# Designing a minibinder for a DUF59 domain-containing protein

How can a small protein satisfy both a strand's backbone hydrogen-bonding groups and the greasy and charged side chains of neighboring helices? That is the problem posed by this site on a DUF59 domain-containing protein from Actinomycetes.

Target sequence: MPSVDLDEQKALDVALGGLVLRELSEDDGVAHLTIEIGRSGLPCVTVTSGTRPLMLPSDELLEAACRLADAHERAGTGLTGAAYRFEKQPSGRWSMAGDFTYAG

Starting 65-residue binder: SKLKIYDAEWKDANGKTHYATLYVKLNDDGNIESFYFEFDKDAADDAVVEFESVDGKVTLTPREN

Co-folded model of the target and the binder:
Amino acid sequence: MPSVDLDEQKALDVALGGLVLRELSEDDGVAHLTIEIGRSGLPCVTVTSGTRPLMLPSDELLEAACRLADAHERAGTGLTGAAYRFEKQPSGRWSMAGDFTYAG
Amino acid sequence: SKLKIYDAEWKDANGKTHYATLYVKLNDDGNIESFYFEFDKDAADDAVVEFESVDGKVTLTPREN
């Protein structure tokens, strides 16, 4: 079955994470990135943080979201969405989790 | 879905190397369903903005299958 290589998927995820975290304020301890991929293949990107309920995604973040969408289109996986959660740990480092949805 | 565990490694834009444990669930079609990065307990306390990977490269080494 076609799939995106896990190494490639993680590289895309890490790139997305860095672009989100760079936009956060020092007071943020949580953030969410949602990427929705419609029939056109163009991603719709939403970013929120603990201090900002709706952020305007940077051009770089939109570009990285497009790379995620393109990788799944090339592989034919049917990806329709990716939801990422970021949480600042007591150490000061950030954790990252992701959940993916596919056309059924 | 089955849980798979990897050791993840990448370099940030400052050249510093990051290590984490990656937990991945795959669905029955073999596509990624979910993942979670967990930093190793013994890792040095690192600065907050270190998820940026130079050239977008992440190295994954599987832990036992």

The binder's third strand pairs with the target backbone at M96, G98 and F100, while binder F35 lies among target K10, D13, Y84, M96 and F100. Each mutant is made from, and compared with, the current lead, initially this starting design. All structures, and all gains, losses and ties, are computed estimates rather than measurements.

## Mutant 1: F37Y, E52K

Problem: What follows from adding a hydroxyl with F37Y and reversing a charge with E52K?

Solution: Computed binding goes down sharply. Binder F37 rests against target V14 and M96, where a hydroxyl may be unwelcome, but the mutant has no reliable modelled placement, and either mutation could be responsible.

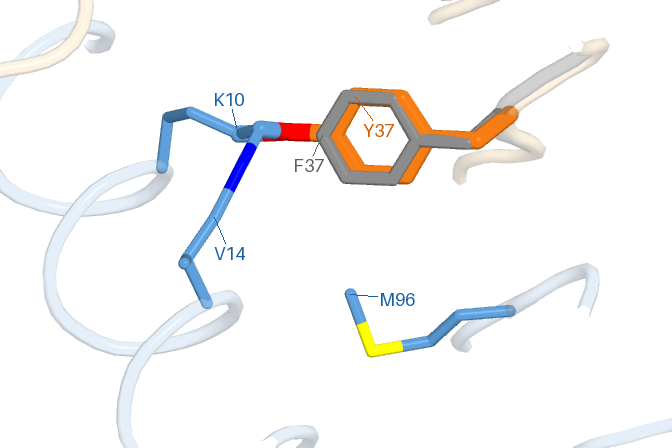
F37Y near target K10, V14 and M96, with the old side chain gray, the new one orange and target residues blue. The close-ups each come from a single predicted structure, whose polar contacts are dashed; a bond that most other predictions lack is treated as absent in the text.

## Mutant 2: Y6D

Problem: Can a small acid replace the first-strand ring in Y6D?

Solution: The predicted effect is strongly negative. Binder Y6 touches target L6, whereas the mutant cannot be placed with confidence. Aspartate probably suits neither that leucine nor the binder's own strand.

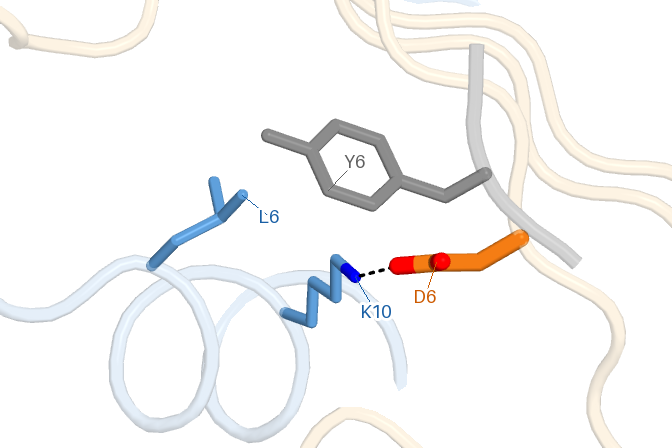
Y6D beside target L6 and K10.

## Mutant 3: L22A, F37L, A43E

Problem: How do L22A, F37L and A43E act together?

Solution: This mutant is more likely to bind, by the model, and becomes the current lead. Binder position 22 releases target K10. Position 37 gives up side-chain contact with target V14 and M96 but keeps its backbone pairing, and position 43 still only grazes target R93. Lost contacts do not explain a gain, though smaller side chains may ease crowding.

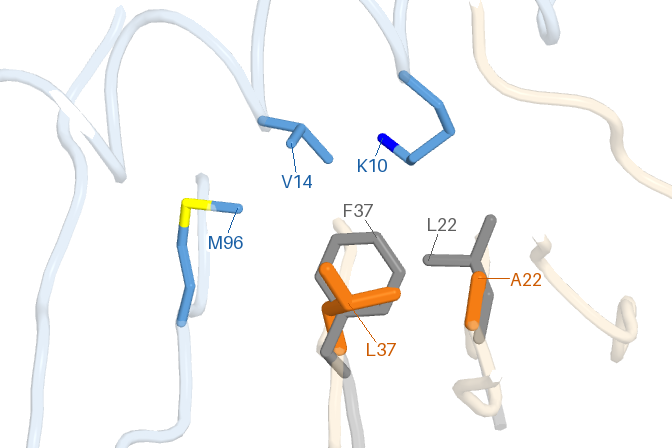
F37L and L22A near target K10, V14 and M96.

## Mutant 4: F35W, L37F, E43Y

Problem: What do the larger aromatics of F35W, L37F and E43Y bring?

Solution: They are predicted to destabilize the complex greatly. Binder W35 keeps phenylalanine's neighbors and adds a hydrogen bond to target D13, while F37 reaches target K10 and V14. However, Y43 makes no lasting contact, and binder K41 loses its backbone hydrogen bond to target R93. The added bulk may strain the fit.

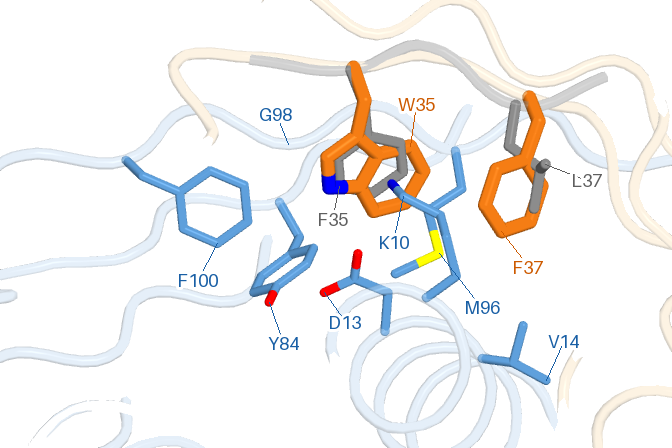
F35W and L37F among target K10, D13, V14, Y84, M96, G98 and F100.

## Mutant 5: Y6F, N27D, L37F

Problem: How does the binder respond to Y6F, N27D and L37F?

Solution: It is far less likely to bind, by the model. In the current lead, Y6 contacts target L6, N27 skims target Y102 and L37 pairs with target M96. No dependable arrangement emerges for the mutant, so the cause stays open.

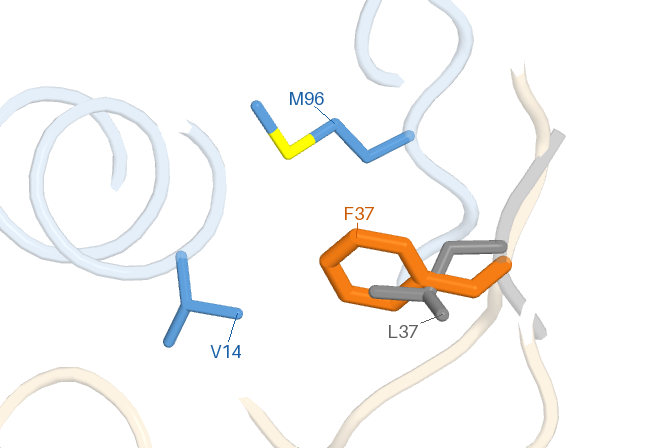
L37F near target V14 and M96.

## Mutant 6: S53N

Problem: Does the polar loop swap S53N matter?

Solution: Computed binding falls steeply. Serine's faint contact with target V14 disappears, as does binder K41's backbone hydrogen bond to target R93. These changes seem too small to explain the drop.

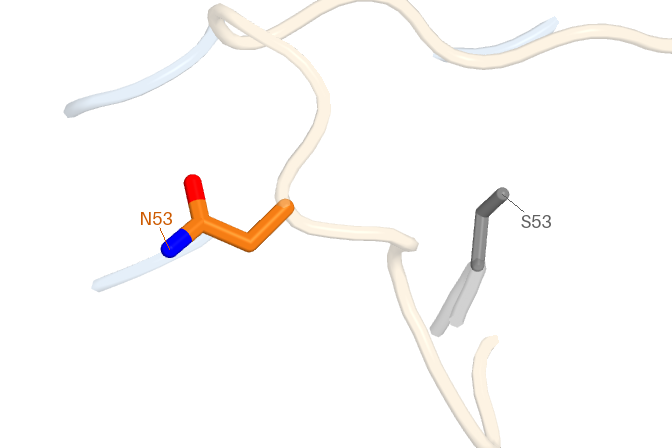
S53N, with the old binder laid onto the new pose and no target residue close enough to draw.

## Mutant 7: F39E, E50P, P62E

Problem: What comes of redistributing glutamate and proline through F39E, E50P and P62E?

Solution: The predicted effect is positive, and all three carry forward. Binder P50 settles against target L21 and W94, a nonpolar patch that plausibly prefers proline to glutamate. E39 trades packing against target R93 for a backbone hydrogen bond to it, while binder K41 loses its own. Position 62 stays off the interface. No mutation can be credited alone.

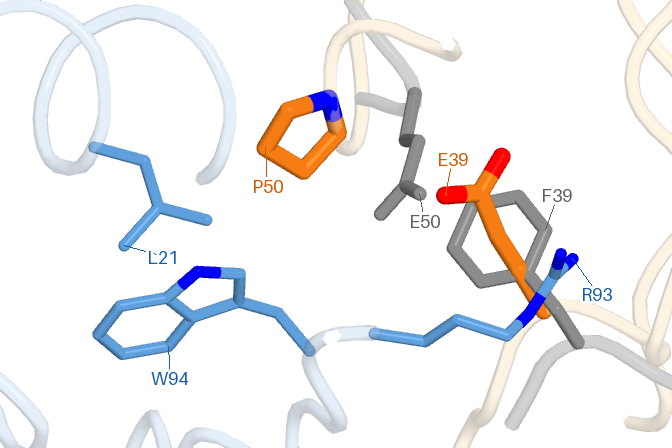
E50P and F39E near target L21, R93 and W94.

## Mutant 8: H18R

Problem: What does H18R do on the binder's second strand?

Solution: Computed binding goes up, making this the current lead. Histidine has no persistent target contact, and arginine brings a positive charge near the positive target R93. That should repel, so the contacts leave the gain unexplained.

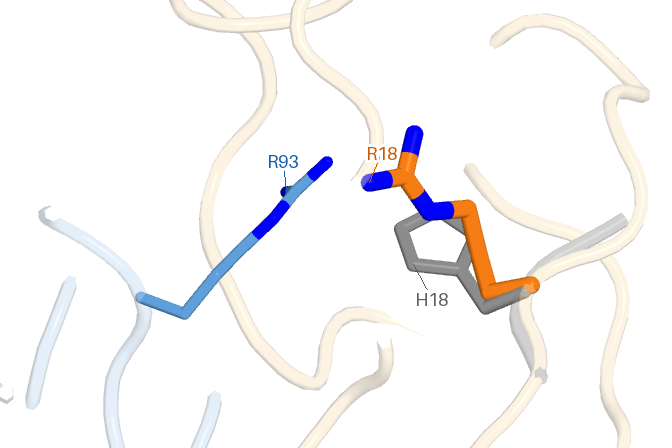
H18R beside target R93.

## Mutant 9: D29N, K57R, L60Y

Problem: How do D29N, K57R and L60Y affect the complex?

Solution: They are predicted to destabilize it severely. Binder L60 touches target L6, D7 and K10, but tyrosine retains only K10. R57 makes no stable contact, and binder W10 and V58 also lose helix contacts. N29 and N31 gain contacts at the target's N-terminus, apparently too little to offset a poorer seat on the helix.

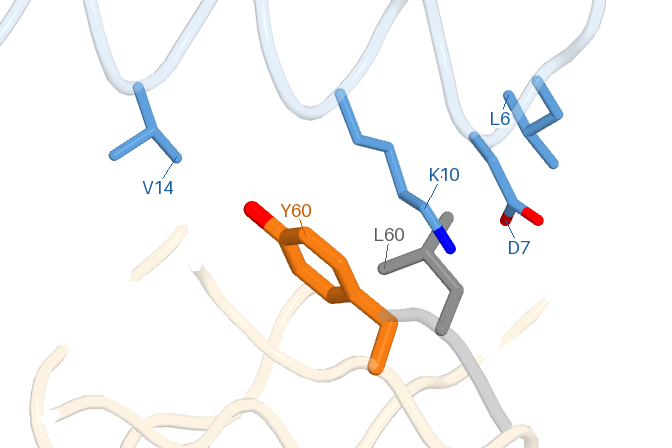
L60Y near target L6, D7, K10 and V14.

## Mutant 10: I32P

Problem: What happens when I32P restricts the loop before the pairing strand?

Solution: The predicted effect is neutral, and the current lead stays. Proline preserves isoleucine's contacts with target Q9 and F100 and the backbone hydrogen bond to target Y102. Binder N31 gains hydrogen bonds to the target backbone at P2 and V4, while binder Y6 releases target L6 and binder F35 releases target K10. These changes may cancel.

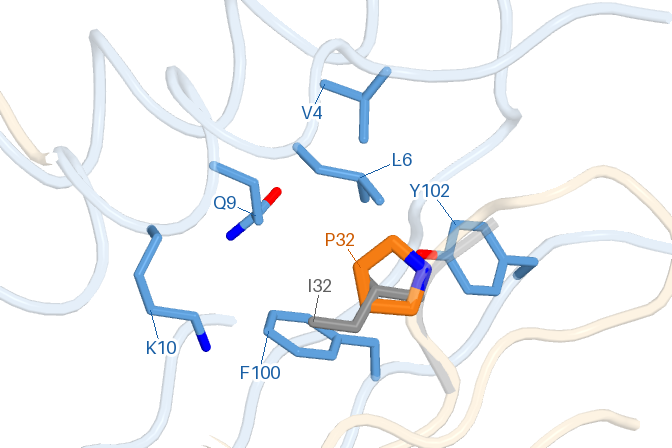
I32P among target V4, L6, Q9, K10, F100 and Y102.

## Mutant 11: I32P, S53N

Problem: What results from combining I32P and S53N?

Solution: The pair is predicted to stabilize the complex, and both carry forward. Binder P32 and N31 behave as in mutant 10, and N53 merely brushes target V14. Since I32P alone is neutral, S53N appears to help here, despite its large predicted cost in an earlier background. The contacts do not show why.

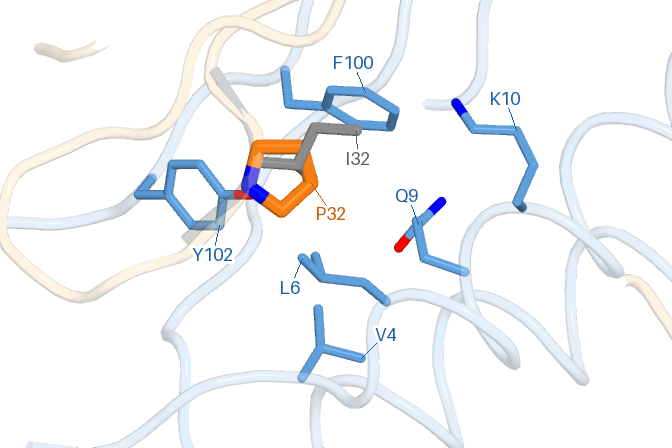
I32P with target V4, L6, Q9, K10, F100 and Y102.

## Mutant 12: L37F, V54S, K57P

Problem: How does L37F fare alongside the loop mutations V54S and K57P?

Solution: Computed binding goes down. Binder F37 adds target V14 and M96 to leucine's contact with K10, while S54 and P57 make no sustained contact. Every return to phenylalanine has fared worse, which suggests leucine fits better, although other mutations always accompany it.

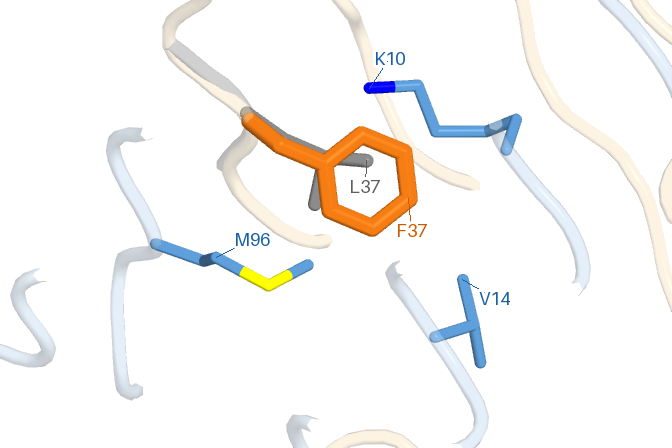
L37F against target K10, V14 and M96.

## Mutant 13: A22R, L26F, F51Y

Problem: What is the effect of enlarging side chains with A22R, L26F and F51Y?

Solution: The mutant is much less likely to bind, by the model. Binder R22 forms a salt bridge with target D13 but presses against the like-charged target K10. F26 keeps contact with target L6. Y51 shifts from target G17 to V14 and hydrogen-bonds to the W94 backbone, while binder L60 loses target L6 and D7. Repulsion and displacement may outweigh the new bonds.

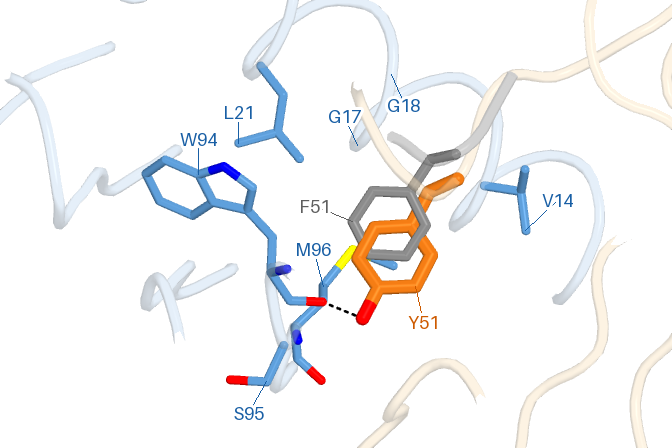
F51Y among target V14, G17, G18, L21, W94, S95 and M96.

## Mutant 14: Y36W

Problem: Does ring size matter in Y36W?

Solution: Computed binding is essentially unchanged, so tyrosine stays. Either ring lies against target S95, suggesting room to spare. Added contacts from binder E38 to target S95 and binder E39 to target R93 bring no clear benefit.

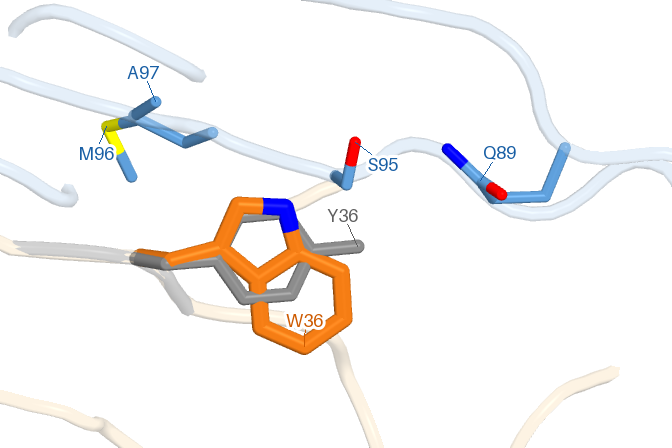
Y36W near target Q89, S95, M96 and A97.

## Mutant 15: N31L, E33R

Problem: What happens when N31L removes an amide and E33R reverses a charge?

Solution: The predicted effect is about neutral, and neither is kept. Leucine loses the hydrogen bonds to target P2 and V4 but still touches target S3, T77 and Y102. R33 maintains the pairing with target F100, as expected of a backbone interaction.

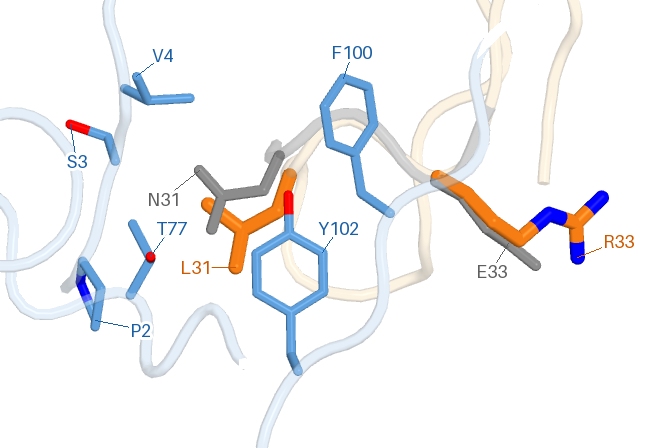
N31L and E33R near target P2, S3, V4, T77, F100 and Y102.

## Mutant 16: P32Y

Problem: How does the site receive the aromatic ring of P32Y?

Solution: The mutation is predicted to destabilize the complex. Tyrosine adds contact with target L6 and hydrogen bonds to target K10 and D13. However, binder L26 loses target L6, and binder N31 loses target P2 and S3. The ring may disturb neighbors that the smaller proline and isoleucine accommodate.

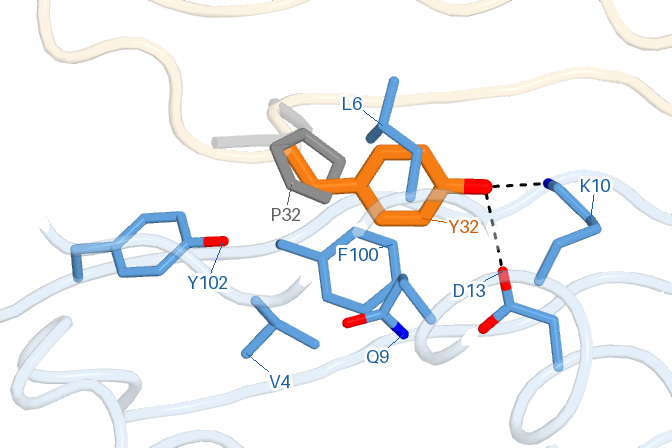
P32Y among target V4, L6, Q9, K10, D13, F100 and Y102.

## What this target wants

Mutant 11 is the best design overall, with a confidently modelled interface and computed binding far above that of the start.

Final sequence: SKLKIYDAEWKDANGKTRYATAYVKLNDDGNPESFYLEEDKDEADDAVVPFENVDGKVTLTEREN

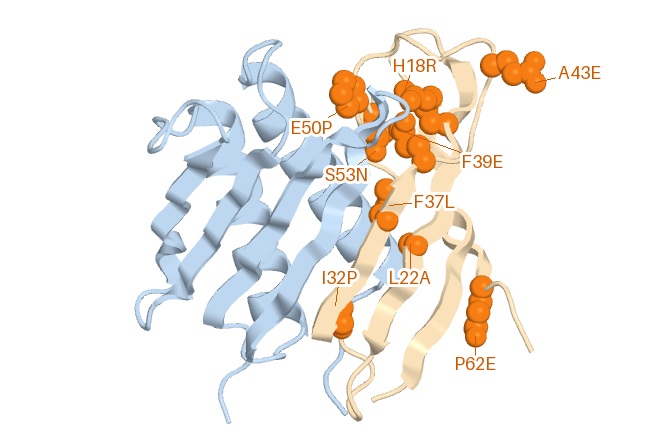
The whole final complex, with the target pale blue, the binder pale orange and side chains that differ from the start as orange spheres.

The predictions favor a binder strand whose positions 33, 35 and 37 pair with target F100, G98 and M96, with phenylalanine at 35 and leucine at 37. Binder P50 and F51 supply nonpolar cover for target L21 and W94, while W10, L26, V58 and L60 do so along the target helix from L6 to V14. Acidic binder E39 forms a salt bridge with target R93. At the other end, compact binder P32 sits by target F100, and N31 bonds to the target's N-terminal backbone. Binder R18 and N53 are favored for unclear reasons, while positions 31, 33 and 36 tolerate the substitutions tried.

The predictions disfavor aspartate at binder position 6 and tyrosine at 32. Less certainly, because they come with other mutations, they disfavor larger rings at 35, 37, 51 and 60, and arginine at 22 beside target K10. Here, extra hydrogen bonds from bulkier side chains repeatedly accompany weaker predicted binding, so preserving the fit appears to matter more than adding contacts.